# Side Chains at the Interface of a Minibinder and a DUF4279 Protein

The target was a DUF4279 domain-containing protein from Bacteroidota, and the sequence used may represent just one domain of it. Its binding site lay across several strands and the neighbouring loops, where aromatic side chains mixed with charged and polar ones. The binder was a helical miniprotein of 74 residues.

Target sequence: MGSCYELRISSDSDQKIAIESILGKSDGDPDFSWWRMVIEEDAPLFNEALPHFLNLLEHQIDELTLIGISADLISIWYLYAYEGQCNMEFGPDFTRRLGKLGVSLCISCWEK

Starting binder: SAAARLFKRKAEEATASGEEEEMVRNFADIVRELADVPHPELRRLFDAFMGEKEGWKPAQSNRMFFRVRQRAKQ

The two are predicted to dock like this:
């Protein structure tokens, strides 16, 4: 199993329906109420996943707030399968925008 | 999915007592039982379940999942 990026929103079932109308259908298992968007390493957007997530959030944070989703319920995840070394870089534009949104970056690494 | 329904059922049992050490042991058993589930999928199931049931934030979920994985390696 390869690397992926995820945008995760902690939600109940009613909020999940509302999020889907704002951000699209959840990639998560329907047995859970949390909403998520998954970009797998073979997807076209993989190398642009982080800016893509920030763009979505920046355009939609006001509407998300109206349905009860504050920034502390939102997290961006990097699930990173590595060989030998685990090297990551987060540029100053990404870190500034993430901090302005108040959204967590969470990293989970494992060796292939 | 079948894996998600199975995980959810076992996780409900694992958290029933409310005792943290018992929960770690029980989740370690679940991780060993679901050894063929890829790491990202297992993370998703654990994080979603604990978030729904206990309201855990990412930091809590990360710390606890680390403990569970270490215990499962026994």
């Amino acid at each position: 199993m390869g690397s992926c990026y995820e945008l995760r929103i902690s939600s109940d079932s009613d909020q999940k329906i509302a999020i889907e109308s704002i951000l699209g259908k959840s990639d998560g298992d329907p047995d859970f109420s949390w909403w998520r968007m998954v970009i797998e390493e073979d997807a076209p957007l993989f190398n642009e996943a982080l800016p893509h997530f920030l763009n979505l959030l920046e355009h939609q944070i006001d509407e998300l707030t109206l349905i009860g989703i504050s920034a502390d319920l939102i997290s961006i995840w990097y699930l990173y399968a590595y060989e030998g070394q685990c090297n990551m870089e987060f540029g100053p534009d990404f870190t500034r925008r993430l901090g302005k949104l108040g959204v967590s970056l969470c990293i989970s690494c494992w060796e292939k | 999915s079948a894996a998600a329904r199975l995980f959810k059922r076992k996780a409900e049992e694992a958290t029933a007592s409310g005792e943290e050490e018992e929960m770690v042991r029980n989740f370690a058993d679940i991780v060993r039982e679901l050894a063929d589930v890829p790491h990202p999928e297992l993370r998703r199931l654990f994080d979603a379940f604990m978030g729904e049931k206990e309201g855990w934030k990412p930091a809590q979920s990360n710390r606890m999942f680390f403990r569970v994985r270490q215990r499962a390696k026994q």

All structures and outcomes described here were predicted by a model, not measured in an experiment.

At the start, the binder's helix 3 ran from target M1 and W110, past the charged strand residues E6, R8 and R36, to the target loop carrying F32 and S33. The binder's N-terminus and helix 1 met target D29, D31 and F32, while helix 4 rested against target W77 and C106. Every mutation was made in the binder, and each mutant was built from the running best and compared with it.

## Helix 3 and the target's arginines

The first mutant, D47→L, was inferior to the starting design by the score. Binder D47, on helix 3, had formed a salt bridge with target R8. Leucine is similar in shape but has no charge to offer an arginine, and the mutant could not be placed reliably on the target.

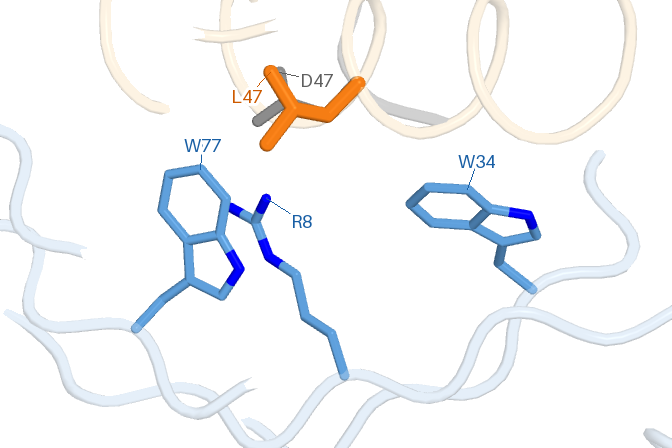
D47→L laid onto the earlier design's pose near target R8, W34 and W77, with the old side chain in gray, the new one in orange and target residues in blue. These views use one predicted model apiece and draw its polar contacts as dashes; a bond that most other predictions lack is treated as absent in the text.

R44→F, one turn earlier on the helix, proved far superior by the score and became the running best. Binder R44 had paired with target E6, but it had also held its positive charge close to target R36. The phenylalanine instead lay against target R8, G28, W34 and R36. Nearby, binder P40 gained contact with target C4 and L79, and binder E41 formed a salt bridge with target R36.

An aromatic ring can rest against both tryptophan and the flat end of an arginine, so the mutation probably traded repulsion for useful packing. That apparently outweighed the loss of the E6 salt bridge, of binder R43's hydrogen bond to target S108, and of helix 4's contacts with target W77.

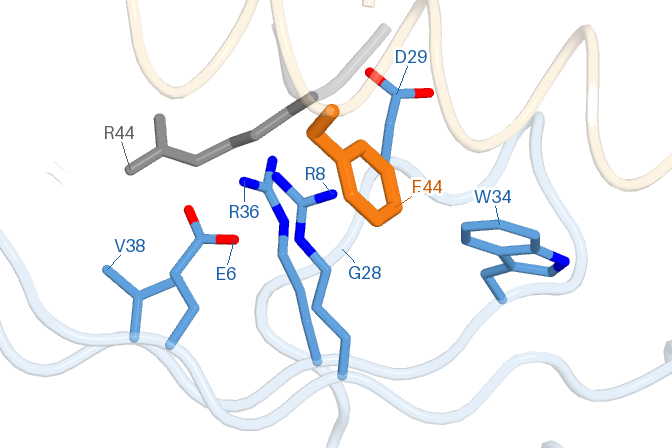
R44→F among target E6, R8, G28, D29, W34, R36 and V38.

## Along helix 3 and the loop after it

With K57→F, the design was far inferior by the score. Binder K57, in the loop before helix 4, had formed a salt bridge with target D72 at the start but only grazed it in the running best. The mutant had no dependable binding pose. Lost attraction to the aspartate may have contributed, though so light a contact hardly explains so large a drop.

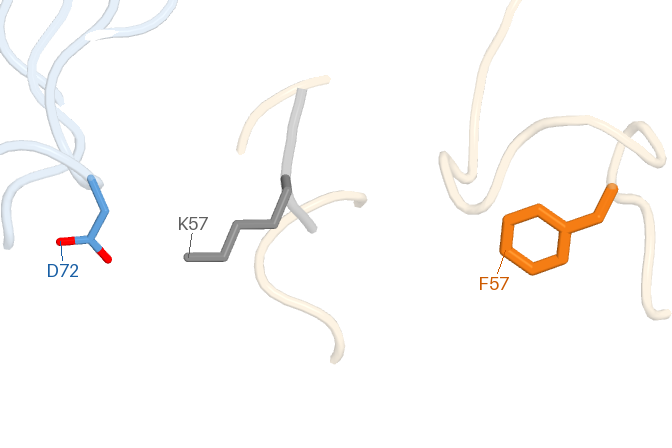
K57→F overlaid on the earlier design's pose, beside target D72.

D47→K also came out far inferior by the score, with its placement on the target uncertain. The mutation replaced the acidic partner of target R8 with a positive side chain, presumably turning an attraction into a repulsion.

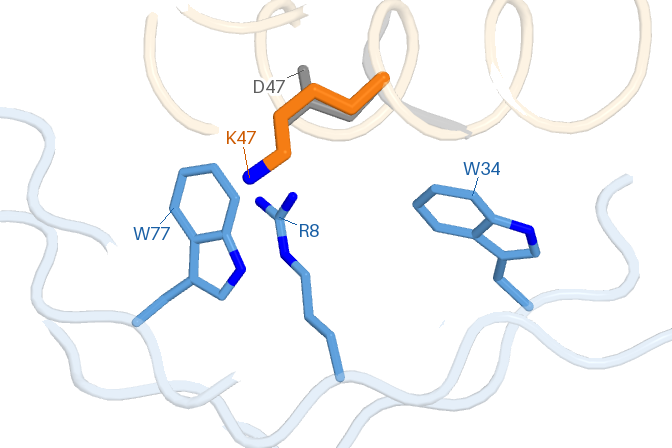
D47→K superimposed on the earlier design's pose, with target R8, W34 and W77.

By the score, G51→Y was far inferior to the running best. Binder G51, on helix 3, had only brushed target W34, and no convincing complex emerged with tyrosine there. A glycine with little contact need not mark an empty pocket: there may have been no room for a large ring.

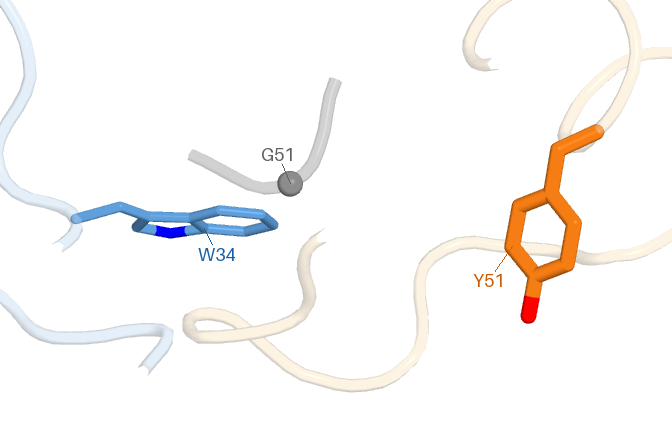
G51→Y laid onto the earlier design's pose, next to target W34.

P40→Y, near the start of helix 3, gave a mutant that was inferior by the score. The proline had nestled among target M1, C4, L79 and W110. Tyrosine kept C4 and L79 and added a hydrogen bond to target E40, but gave up M1 and W110. Binder P38 also lost target M1, and binder F44 lost target G28. The compact proline seemed to suit this nonpolar patch better, despite the new polar bond.

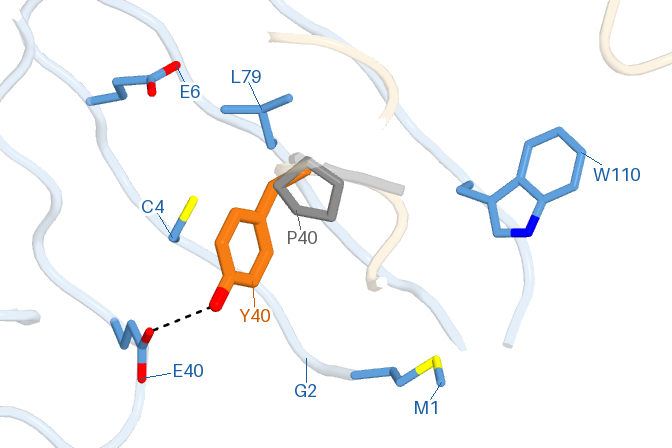
P40→Y with target M1, G2, C4, E6, E40, L79 and W110.

The D47→S mutant was far inferior by the score and yielded no trustworthy pose. Serine is small and polar, yet it cannot replace the salt bridge to target R8. Nonpolar, positive and neutral polar replacements had now all fallen short, suggesting that the negative charge itself mattered.

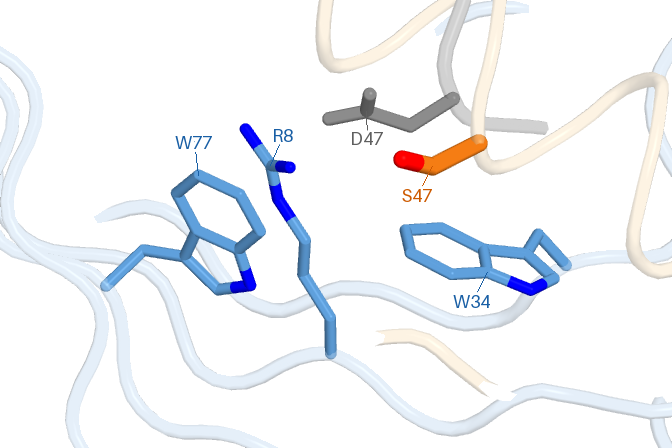
D47→S near target R8, W34 and W77.

E52→L, toward the far end of helix 3, was likewise far inferior by the score. Binder E52 had hydrogen-bonded to both the backbone and the side chain of target S33. Leucine's side chain can make neither bond, and the mutant's position on the target was unresolved. The glutamate may have fastened this end of the helix to the target loop.

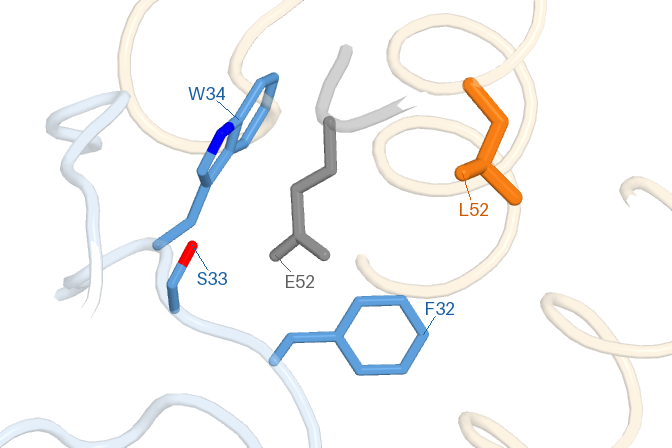
E52→L overlaid on the earlier design's pose, with target F32, S33 and W34.

## Facing the target loop from D29 to W34

E41→K left the design about level by the score and was not kept. Binder E41 had formed a salt bridge with target R36 while sitting near the like charge of target D29. Lysine scarcely reached either, and binder R43 regained its hydrogen bond to target S108. Removing an attraction and a repulsion together may have cancelled out, which would explain why this acid was more replaceable than binder D47.

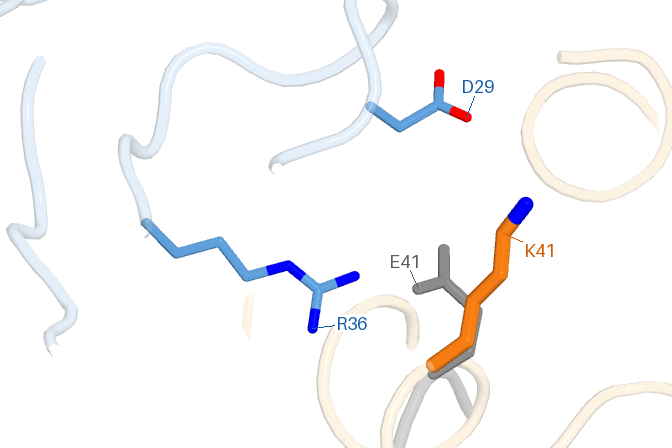
E41→K with target D29 and R36.

A48→S was roughly equivalent by the score, so alanine stayed. Both side chains lay against target F32 and W34, and the bond from binder R43 to target S108 appeared here too. Serine was probably small enough to fit the same space, with no evident benefit from its hydroxyl.

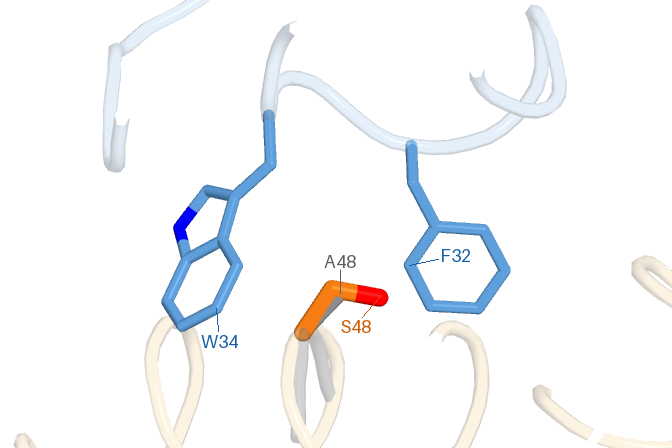
A48→S beside target F32 and W34.

L45→W was superior by the score and joined R44→F in the running best. Leucine and tryptophan both leaned on target F32, but the broad indole ring may have covered that phenylalanine more effectively. Binder S1 lost its hydrogen bonds to target D29, while binder R43 recovered its bond to target S108. Since that bond had also returned in the two preceding mutants without an improvement, the aromatic pairing was the likelier cause.

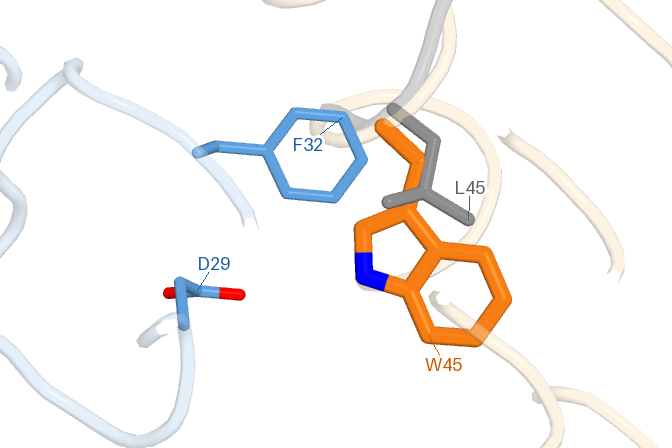
L45→W with target D29 and F32.

## Helix 3 across the strands and loops

The R43→K mutant was on a par with the running best by the score and was not adopted. Binder R43 had touched target W77 and L79 and hydrogen-bonded to target S108. Lysine retained only L79 and came near the positive charge of target R8. In possible compensation, binder S1 bonded to target D29 again, binder P58 returned to target W77, and binder E41 no longer sat close to target D29.

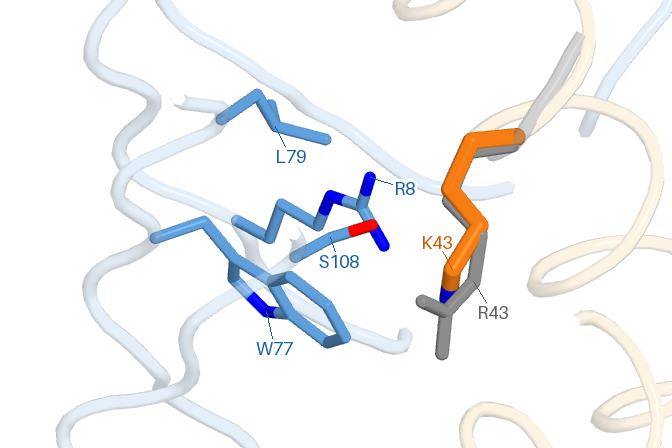
R43→K among target R8, W77, L79 and S108.

Together, E41→V/F49→V were inferior by the score. Binder V41 lost the salt bridge to target R36 and most of the contact with target M1, whereas V49 met target F32 more closely than F49 had. Binder F44 and D47 gained some packing, but binder R43 lost its bond to target S108. Valine is a relatively poor helix former, so two of them may have strained helix 3, although neither was tested alone.

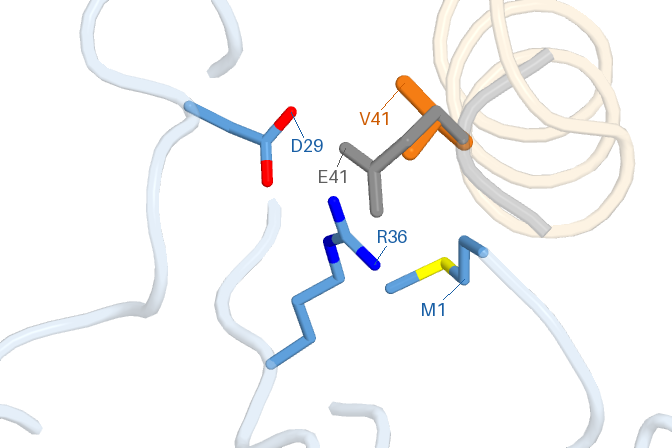
E41→V near target M1, D29 and R36.

The double mutant D47→S/G51→S ranked far inferior by the score, and no reliable complex was predicted. In the running best, binder D47 had paired with target R8 and touched target W34, which binder G51 just skimmed. D47→S alone had already caused a large drop, so the missing charge could account for this one, leaving the effect of serine at position 51 unknown.

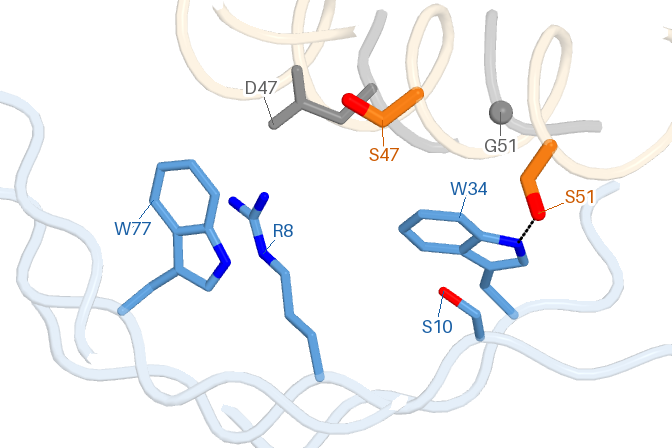
D47→S/G51→S with target R8, S10, W34 and W77.

At the entrance to helix 3, P38→R/P40→D made the design far inferior by the score. Binder R38 formed a salt bridge with target E40, and binder D40 formed one with target R36 while still touching target C4 and L79. Binder S1 and R5 also regained polar contacts with target D29 and D31. However, the prolines' contacts with target M1 and W110 disappeared, as did that of binder R43 with target L79.

New salt bridges were thus no guarantee of improvement. Placing a charge against nonpolar residues, or giving up the prolines' rigidity and packing, may have cost more, but the two mutations could not be judged separately.

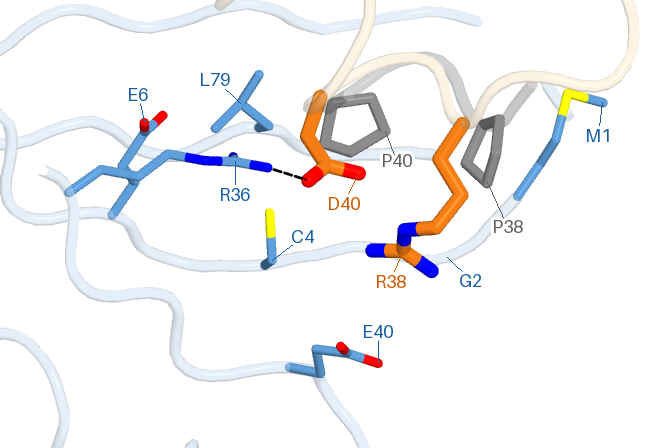
P38→R/P40→D with target M1, G2, C4, E6, R36, E40 and L79.

H39→Y/R43→K turned out superior by the score, and both mutations entered the running best. Like the histidine, binder Y39 touched target W110 and hydrogen-bonded to target S108, but it also reached target L79, which binder P40 released. Binder K43 kept only the arginine's L79 contact. Elsewhere, binder P58 and N62 settled against target W77, and binder S1 regained a hydrogen bond to target D29.

Because R43→K alone had made little difference to the same parent, the gain probably came from the tyrosine, either by itself or in concert with the lysine. Its larger ring could extend the nonpolar contact while preserving a polar bond.

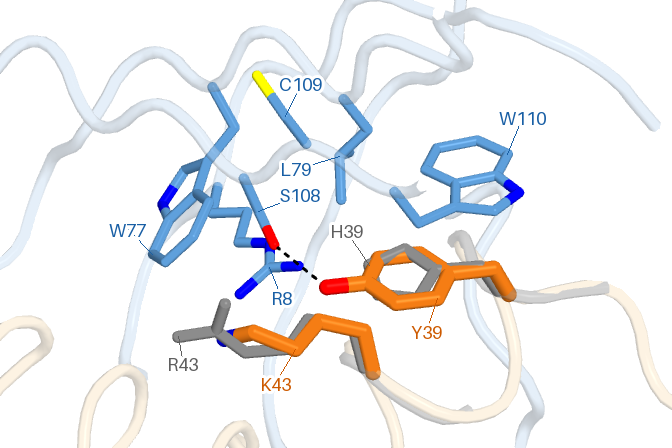
H39→Y/R43→K among target R8, W77, L79, S108, C109 and W110.

Against that design, K43→Q/F44→Y was far inferior by the score. Binder Q43 kept target L79 and added contact with target W77 and a hydrogen bond to target S108. Binder Y44 kept the phenylalanine's partners, added target G28 and F32, and bonded to the backbone of target W34. Binder P40 regained target L79, while binder P58 lost target C106. These mostly richer contacts did not explain the result. Burying the tyrosine hydroxyl may have been costly, but neither mutation was isolated.

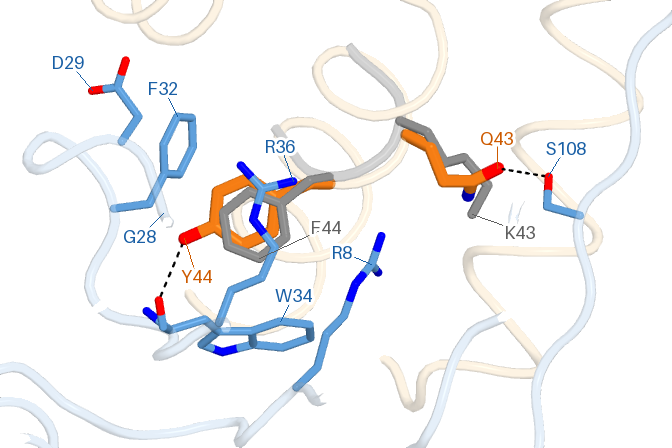
K43→Q/F44→Y with target R8, G28, D29, F32, W34, R36 and S108.

## The interface as a whole

The best design overall carried H39→Y/R43→K/R44→F/L45→W. It was far superior to the starting design by the score, and its interface was predicted with confidence.

Final binder: SAAARLFKRKAEEATASGEEEEMVRNFADIVRELADVPYPELKFWFDAFMGEKEGWKPAQSNRMFFRVRQRAKQ

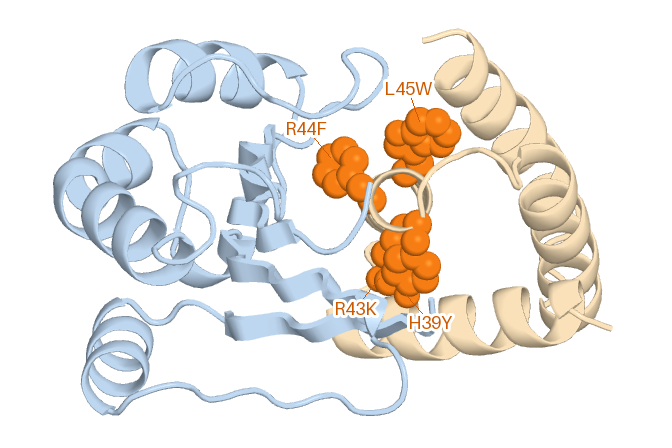
The final complex, with the target in pale blue, the binder in pale orange and the side chains that differ from the start as orange spheres.

The predictions favored an interface carried by the binder's helix 3, with aromatic side chains at three positions. Phenylalanine at 44, against target R8, W34 and R36, brought the largest gain. Tryptophan at 45 suited target F32, and tyrosine at 39, tested alongside lysine at 43, suited target L79, S108 and W110. Around these, the predictions favored keeping binder D47 for target R8, binder E52 for target S33, and the compact binder P40 for the nonpolar patch, along with binder G51 and K57.

There was some freedom for lysine at binder positions 41 and 43 and for serine at 48. The changes to avoid, by these predictions, were removing the acid at 47 or 52, placing a large ring at 40, 51 or 57, and the paired mutations to charged residues at 38 and 40, valines at 41 and 49, or glutamine and tyrosine at 43 and 44.